# Shaping a Helical Minibinder Against Beta-Lactamase

An arginine on a surface loop of beta-lactamase places a positive charge amid aromatic and polar side chains. Our 90-residue minibinder sits against this patch.

Target sequence: MKLAENLYVYEWTNYFENNCNSFFIGGTVGALVDPGLSAHLPDLLKRMSKDGIRKEDIQFVINTHSHPDHYEASALFDSSQVKIALSEIELEFMKGPGAYLYQLFGLKAPVVDVNLPLKEGEVQLGRETFQISIVPGHSPGSIGLYWPAKKALFPGDVIFQMNVGRSDFPGGDSKLLKESIRSLSKLDVEYLLPGHMGMVTGRANVKKNFEKVIEGIFPYL

Starting binder: MEAEEILEFAKNTAIDAIYTLFYLVKNKGKPPKWIDPEIAEELLERAKKLLEEVEDILKSGDEKKFDRNHKRLSKEFKKLQKEVYKLFKR

Here is the predicted structure of the unmutated complex.
Amino acid sequence: MKLAENLYVYEWTNYFENNCNSFFIGGTVGALVDPGLSAHLPDLLKRMSKDGIRKEDIQFVINTHSHPDHYEASALFDSSQVKIALSEIELEFMKGPGAYLYQLFGLKAPVVDVNLPLKEGEVQLGRETFQISIVPGHSPGSIGLYWPAKKALFPGDVIFQMNVGRSDFPGGDSKLLKESIRSLSKLDVEYLLPGHMGMVTGRANVKKNFEKVIEGIFPYL
Amino acid sequence: MEAEEILEFAKNTAIDAIYTLFYLVKNKGKPPKWIDPEIAEELLERAKKLLEEVEDILKSGDEKKFDRNHKRLSKEFKKLQKEVYKLFKR
């Protein structure tokens, strides 16, 4: 579903099946953010095709972190055709404890040729500049992907609509999660596009969401 | 927090609990040994009931329903959240 010019949202609303929200950034970029589980990629591609987006339009697959419900389907993209991104820290995490959640879900850790390792700072995708923040707490190498031109933040599973990600899986840290959320709250965000739950749109609504999460949830983390 | 915001927290806590518990208990075979399957099943059923009730109230758009229910449901979601977190601690 088109949310704004060159910004598409594919919300996952079947709570009895594991998966994530996925996003497509069109125009000169051609980026799929968080492709989800491999079992659900055919459905995602079908939904994208209804918006006129074909698999060959995908030039980048950008993973906010390595948990199965965000990252597994990256293995289904040809790295000779597509740039597949994951943070350097999350790549190291996947060499050890990061594979454990795959086992918990009855999955094998995927073999993915990550040919665009990410680190803190700016990255050029097509003619657009994005900002990468390393935002640990849900996982050690989670990123916030920020698109300044749209004021769109893809926080993965760090912050949701009126909630936060878990910090009790391998590599989780509730203190770091709080620090990461406070850091992201300083961004000027029109579109908060989390890995799960609903979207938050409007600068005042996004600011209020951060404030209510910090006020209402941090005491219990 | 306003009553509607409290209900949104309750909804999202129930969704998180269902997401986490469903695959551990119903579709993924045996849970890890440190997870008590009877407790996980009880929490899953509570999360489903909480989600159903909260969604019905929010869908109504009836502020009087928000006001009547948010305190009770807030207590239920906080208890659910604590119990789910405790289940995953060793």

All structures and binding effects here are model predictions, so experiments could tell a different story. Each step edits the current lead, which at first is the starting binder.

## 1. Y19→M

The affinity prediction for Y19→M is an improvement over the current lead. In the binder's first helix, Y19 hydrogen-bonds to target N18 and D69 and rests against H196. Methionine gives up those bonds and nestles against target Y15 and H196. A flexible, nonpolar chain may fit here better than a rigid ring. The edit is kept.

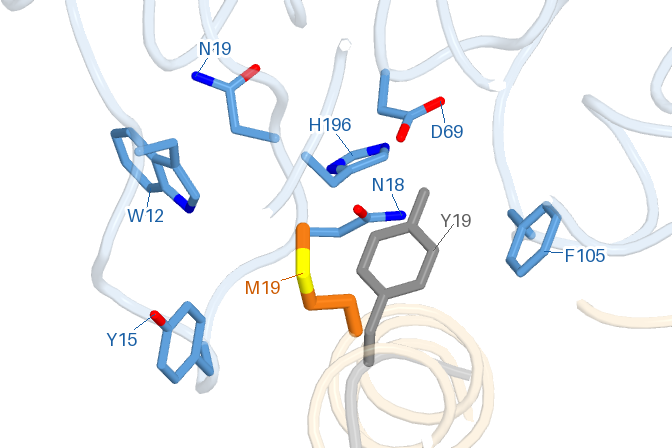
Y19→M near target Y15, N18, D69 and H196, with the old side chain gray, the new one orange and target residues blue. Dashes in these pictures mark polar contacts in a single prediction; the description keeps to bonds found in a majority of the models.

## 2. E5→Y + K48→H

E5→Y + K48→H presumably leaves binding on par with the current lead. Early in helix 1, tyrosine trades a salt bridge with target K212 for a hydrogen bond to K208 and wider packing. In helix 2, histidine touches target F16 as lysine did. Gains and losses may cancel, and neither edit is kept.

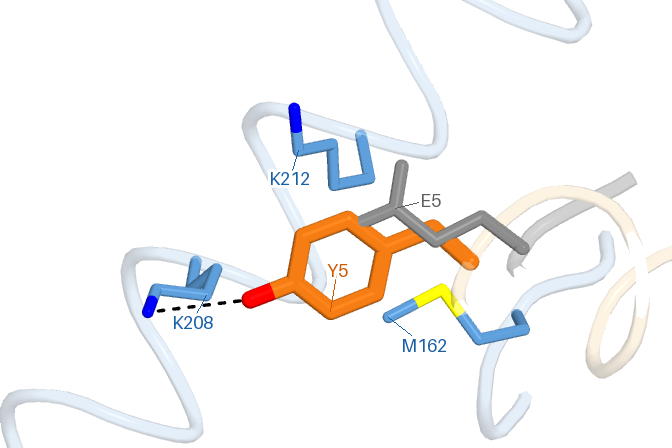
E5→Y with target M162, K208 and K212.

## 3. F9→Y + L51→I

F9→Y + L51→I produces weaker predicted binding. Binder F9 lies against target N163 and I217, while L51 in helix 2 has no consistent target contact. The edited binder cannot be placed reliably, so we have no new contacts to explain the decline. The lead stands.

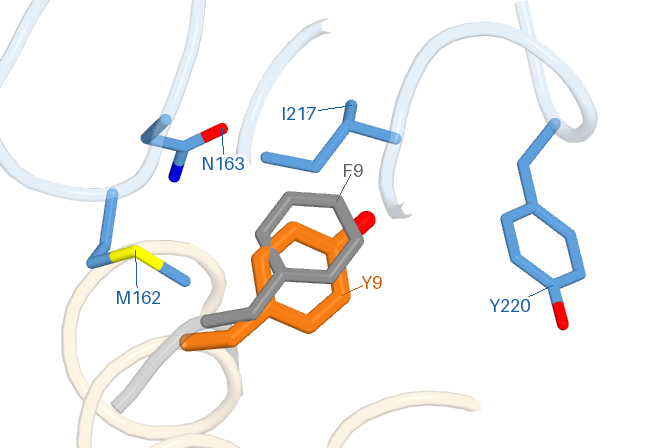
F9→Y with target M162, N163, I217 and Y220.

## 4. E5→D

The affinity expected from E5→D exceeds that of the current lead. Both acids form a salt bridge with target K212, so the contacts do not explain the gain. Perhaps the shorter chain holds its charge in place with less loss of freedom. D5 carries forward.

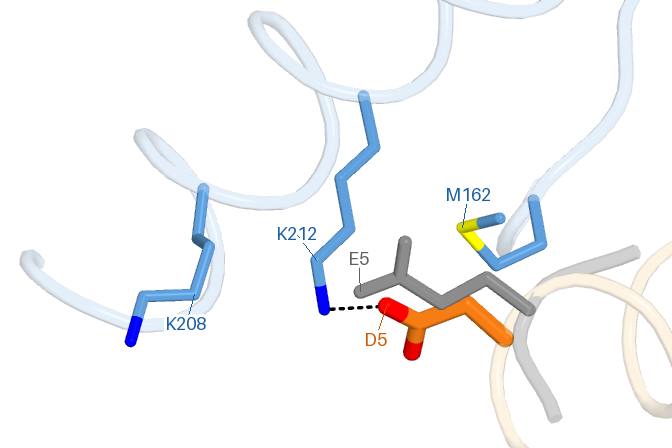
E5→D with target M162, K208 and K212.

## 5. T20→Q + P32→I

With T20→Q + P32→I, modelled binding drops. Glutamine in helix 1 adds a hydrogen bond to target R166 and reaches F169, while isoleucine retains the loop's contact with target L104. However, binder K78 loses its hydrogen bond to target Y220. Removing proline may also loosen the loop, but we cannot separate the edits. Both are discarded.

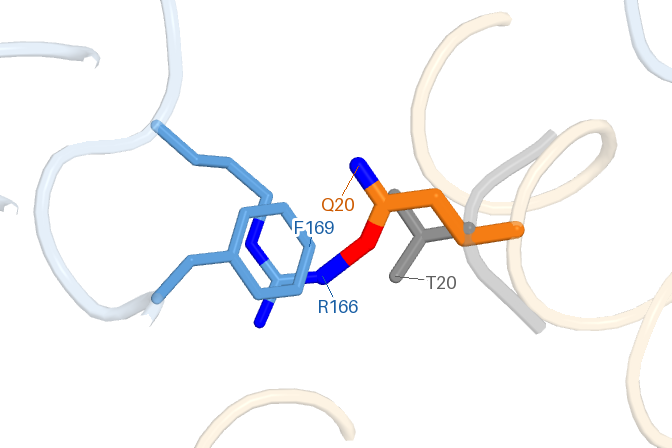
T20→Q with target R166 and F169.

## 6. M1→S

For M1→S, the affinity prediction shows no real departure from the current lead. The terminal methionine touches target G216, whereas serine finds no lasting partner. That peripheral contact seems to matter little, and M1 stays.

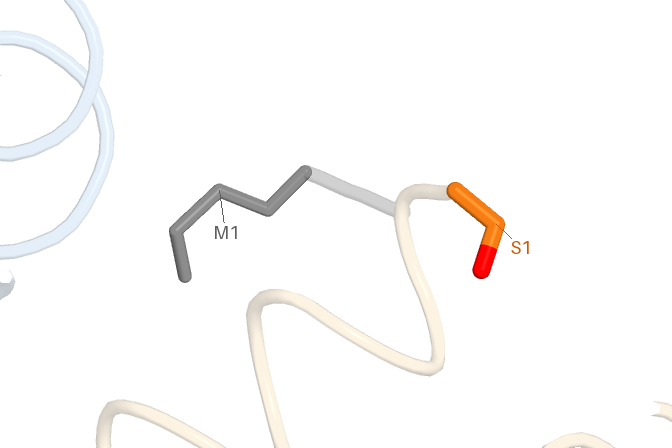
M1→S, with the old binder laid onto the new pose and no target residue close enough to draw.

## 7. I18→S + Y23→A + W34→F + K78→Q

I18→S + Y23→A + W34→F + K78→Q presumably makes the binder superior to the current lead. In helix 1, S18 exchanges packing on target F16 for a hydrogen bond to the Y15 backbone, and A23 still touches target N18 and F105. In the loop, W34 only grazed target Y100, but F34 settles against L104. In helix 3, Q78 stays against target Y220 without lysine's hydrogen bond.

Binder F9 and L24 also gain contacts with target Y220 and F105, respectively. Smaller side chains may let the binder sit closer, though no single edit can claim the credit. All four are adopted.

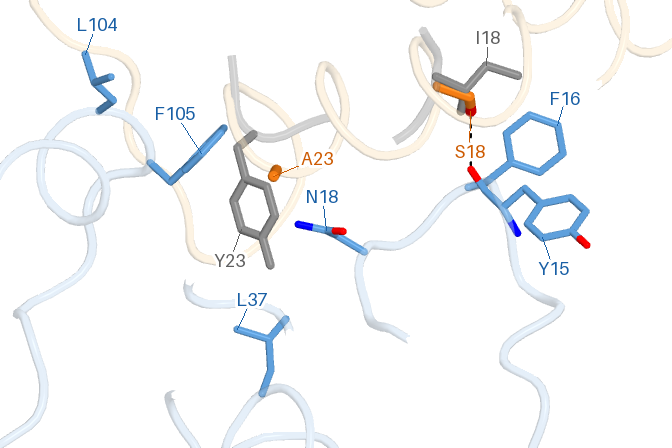
Y23→A and I18→S with target Y15, F16, N18 and F105.

## 8. D16→E + Y85→S

D16→E + Y85→S produces tighter computed binding. Glutamate preserves helix 1's salt bridge to target R166, with more reach. In helix 3, serine replaces a ring pressed against target D168 with a hydrogen bond, a natural match for a carboxylate. Either edit could be responsible, and both join the lead.

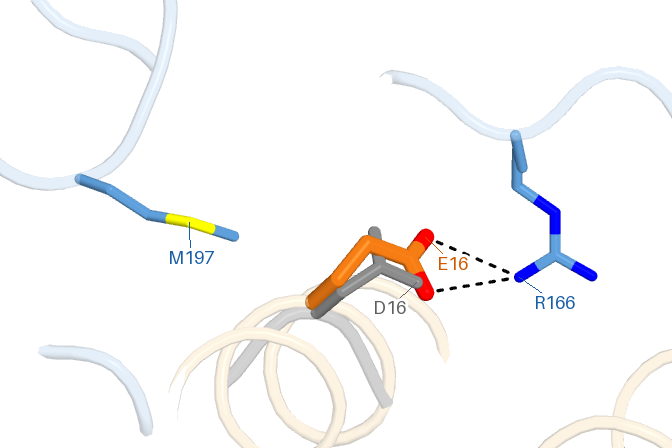
D16→E with target R166 and M197.

## 9. D5→I + F22→R + L24→F + S85→A

The affinity predicted for D5→I + F22→R + L24→F + S85→A trails that of the current lead by far. No dependable pose emerges. The edits remove the partners of target K212 and D168, put a charge where a ring met target F16, and add bulk beside target F105. Any of these could hurt, and none is kept.

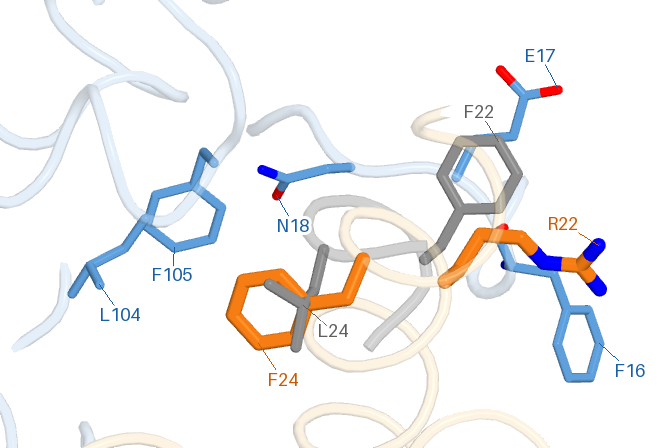
F22→R and L24→F with target F16, E17, N18 and F105.

## 10. F22→L + F88→K

Given F22→L + F88→K, expected binding drops steeply. Leucine in helix 1 retains target F16 and E17 but misses N18. Late in helix 3, F88 lay against target F105 and F169. Lysine loses F105 and, despite a salt bridge to D168, sits close to the positive R166. Repulsion and lost aromatic packing are plausible causes, and the lead is unchanged.

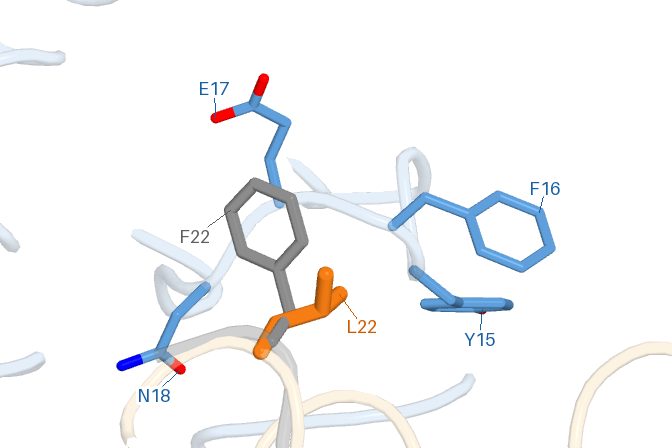
F22→L with target Y15, F16, E17 and N18.

## 11. K30→P

The affinity prediction for K30→P is a decline from the current lead. Either loop residue only brushes target G106, so local contacts explain little. Farther away, binder F9 and Q78 both lose target Y220, suggesting that proline's constrained backbone shifts how the binder sits. K30 remains.

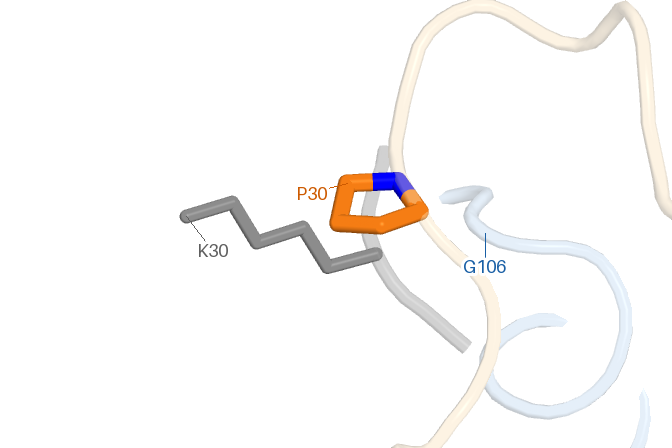
K30→P with target G106.

## 12. S18→F + F22→Y

S18→F + F22→Y presumably leaves the binder far inferior to the current lead. F18 trades the hydrogen bond to target Y15's backbone for packing on Y15 and F16. Y22 bonds to target F16's backbone but loses N18, and binder L51 loses target F16. The added bulk may crowd this target loop. Neither edit is retained.

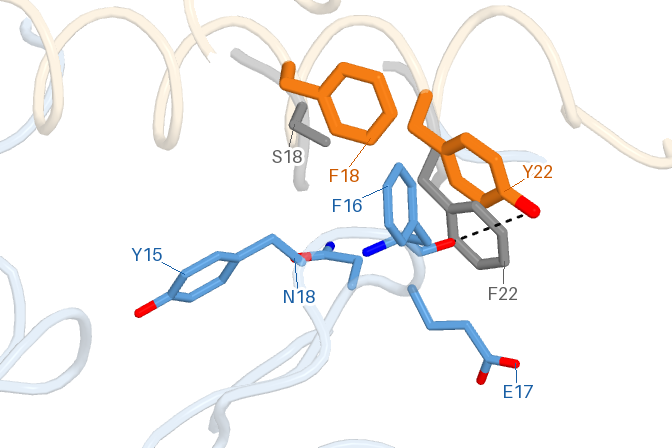
F22→Y and S18→F with target Y15, F16, E17 and N18.

## 13. M19→N + K48→E

M19→N + K48→E produces much weaker modelled binding. Methionine packs against target Y15, N18 and H196, which the shorter, polar asparagine merely skims. E48 still touches target F16. Lost packing at binder position 19 is a likely cause, although the charge reversal at 48 may contribute. Both are rejected.

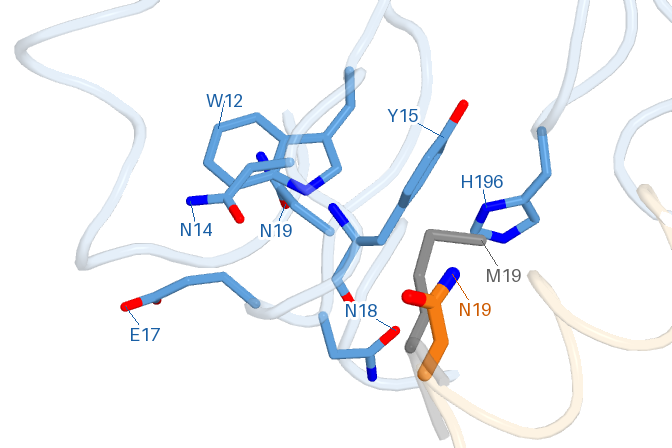
M19→N with target Y15, N18 and H196.

## 14. T13→N

The affinity computed for T13→N roughly equals that of the current lead. This helix 1 position loses its hydrogen bond to target N163, while binder N12 gains one to the backbone of target M162, perhaps compensating. The lead stands.

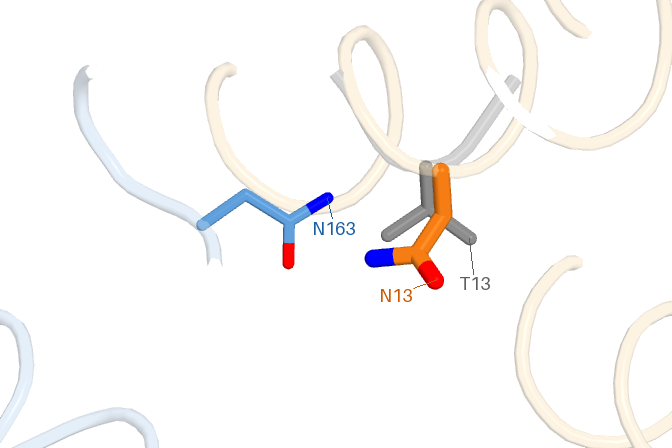
T13→N with target N163.

## 15. T13→N + A23→L

With T13→N + A23→L, predicted binding rises. N13 again has only slight contact with target N163. Leucine keeps alanine's contacts with target N18 and F105 and extends to L107, plausibly filling a nonpolar gap. Because T13→N alone was neutral, the gain probably comes from L23. Both edits carry forward.

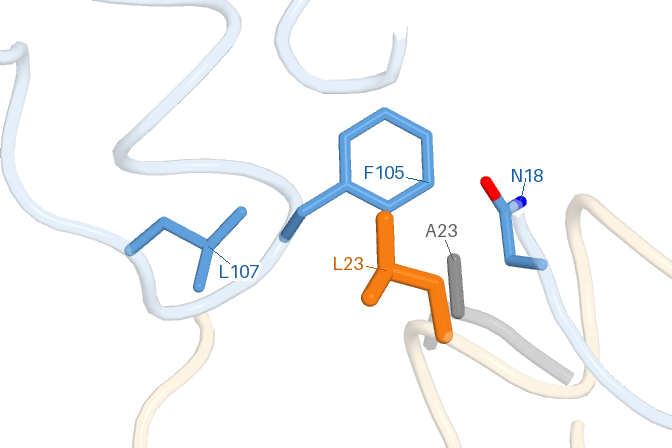
A23→L with target N18, F105 and L107.

## 16. R90→P

For R90→P, the affinity prediction is essentially unchanged from the current lead. Neither residue at the binder's tail holds a contact with the target, which fits the result. R90 stays.

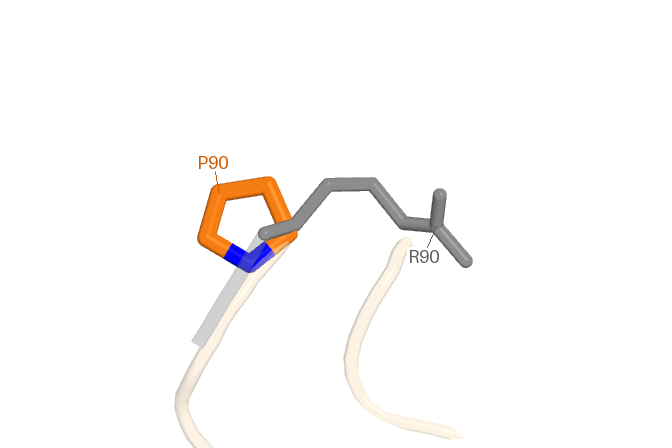
R90→P, with no target residue close enough to draw.

## What the target asks of a binder

The best design comes from step 15. It has a confidently modelled interface and is predicted to bind far better than the starting binder.

Final binder: MEAEDILEFAKNNAIEASMTLFLLVKNKGKPPKFIDPEIAEELLERAKKLLEEVEDILKSGDEKKFDRNHKRLSKEFQKLQKEVSKLFKR

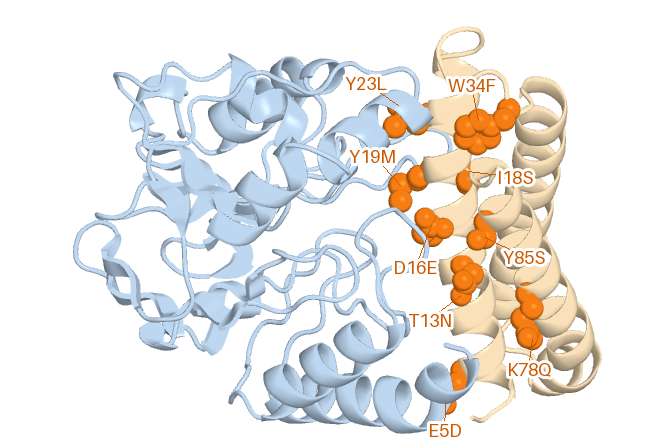
The final complex, with the target pale blue, the binder pale orange and side chains that differ from the start as orange spheres.

Helix 1 carries most of the interface. The predictions favor nonpolar side chains at its center: methionine at binder position 19 against target Y15 and H196, and leucine at 23 against target F105 and L107. The best design also retains binder F9, F22 and F88, against target I217, F16 and F169 respectively. Every variant replacing one of these rings fares worse, though always with other edits present.

Around this packing, the predictions favor complementary polar partners: binder D5 for target K212, E16 for target R166, and small serines at 18 and 85 for the target's Y15 backbone and D168. Of these, only the benefit of D5 is isolated. Binder N12 also bonds to the target backbone at Q161 and M162, but is never varied.

The predictions disfavor proline at binder position 30 and, less certainly, a bulky ring at 18, a short polar residue at 19, and positive charge at 88 near target R166.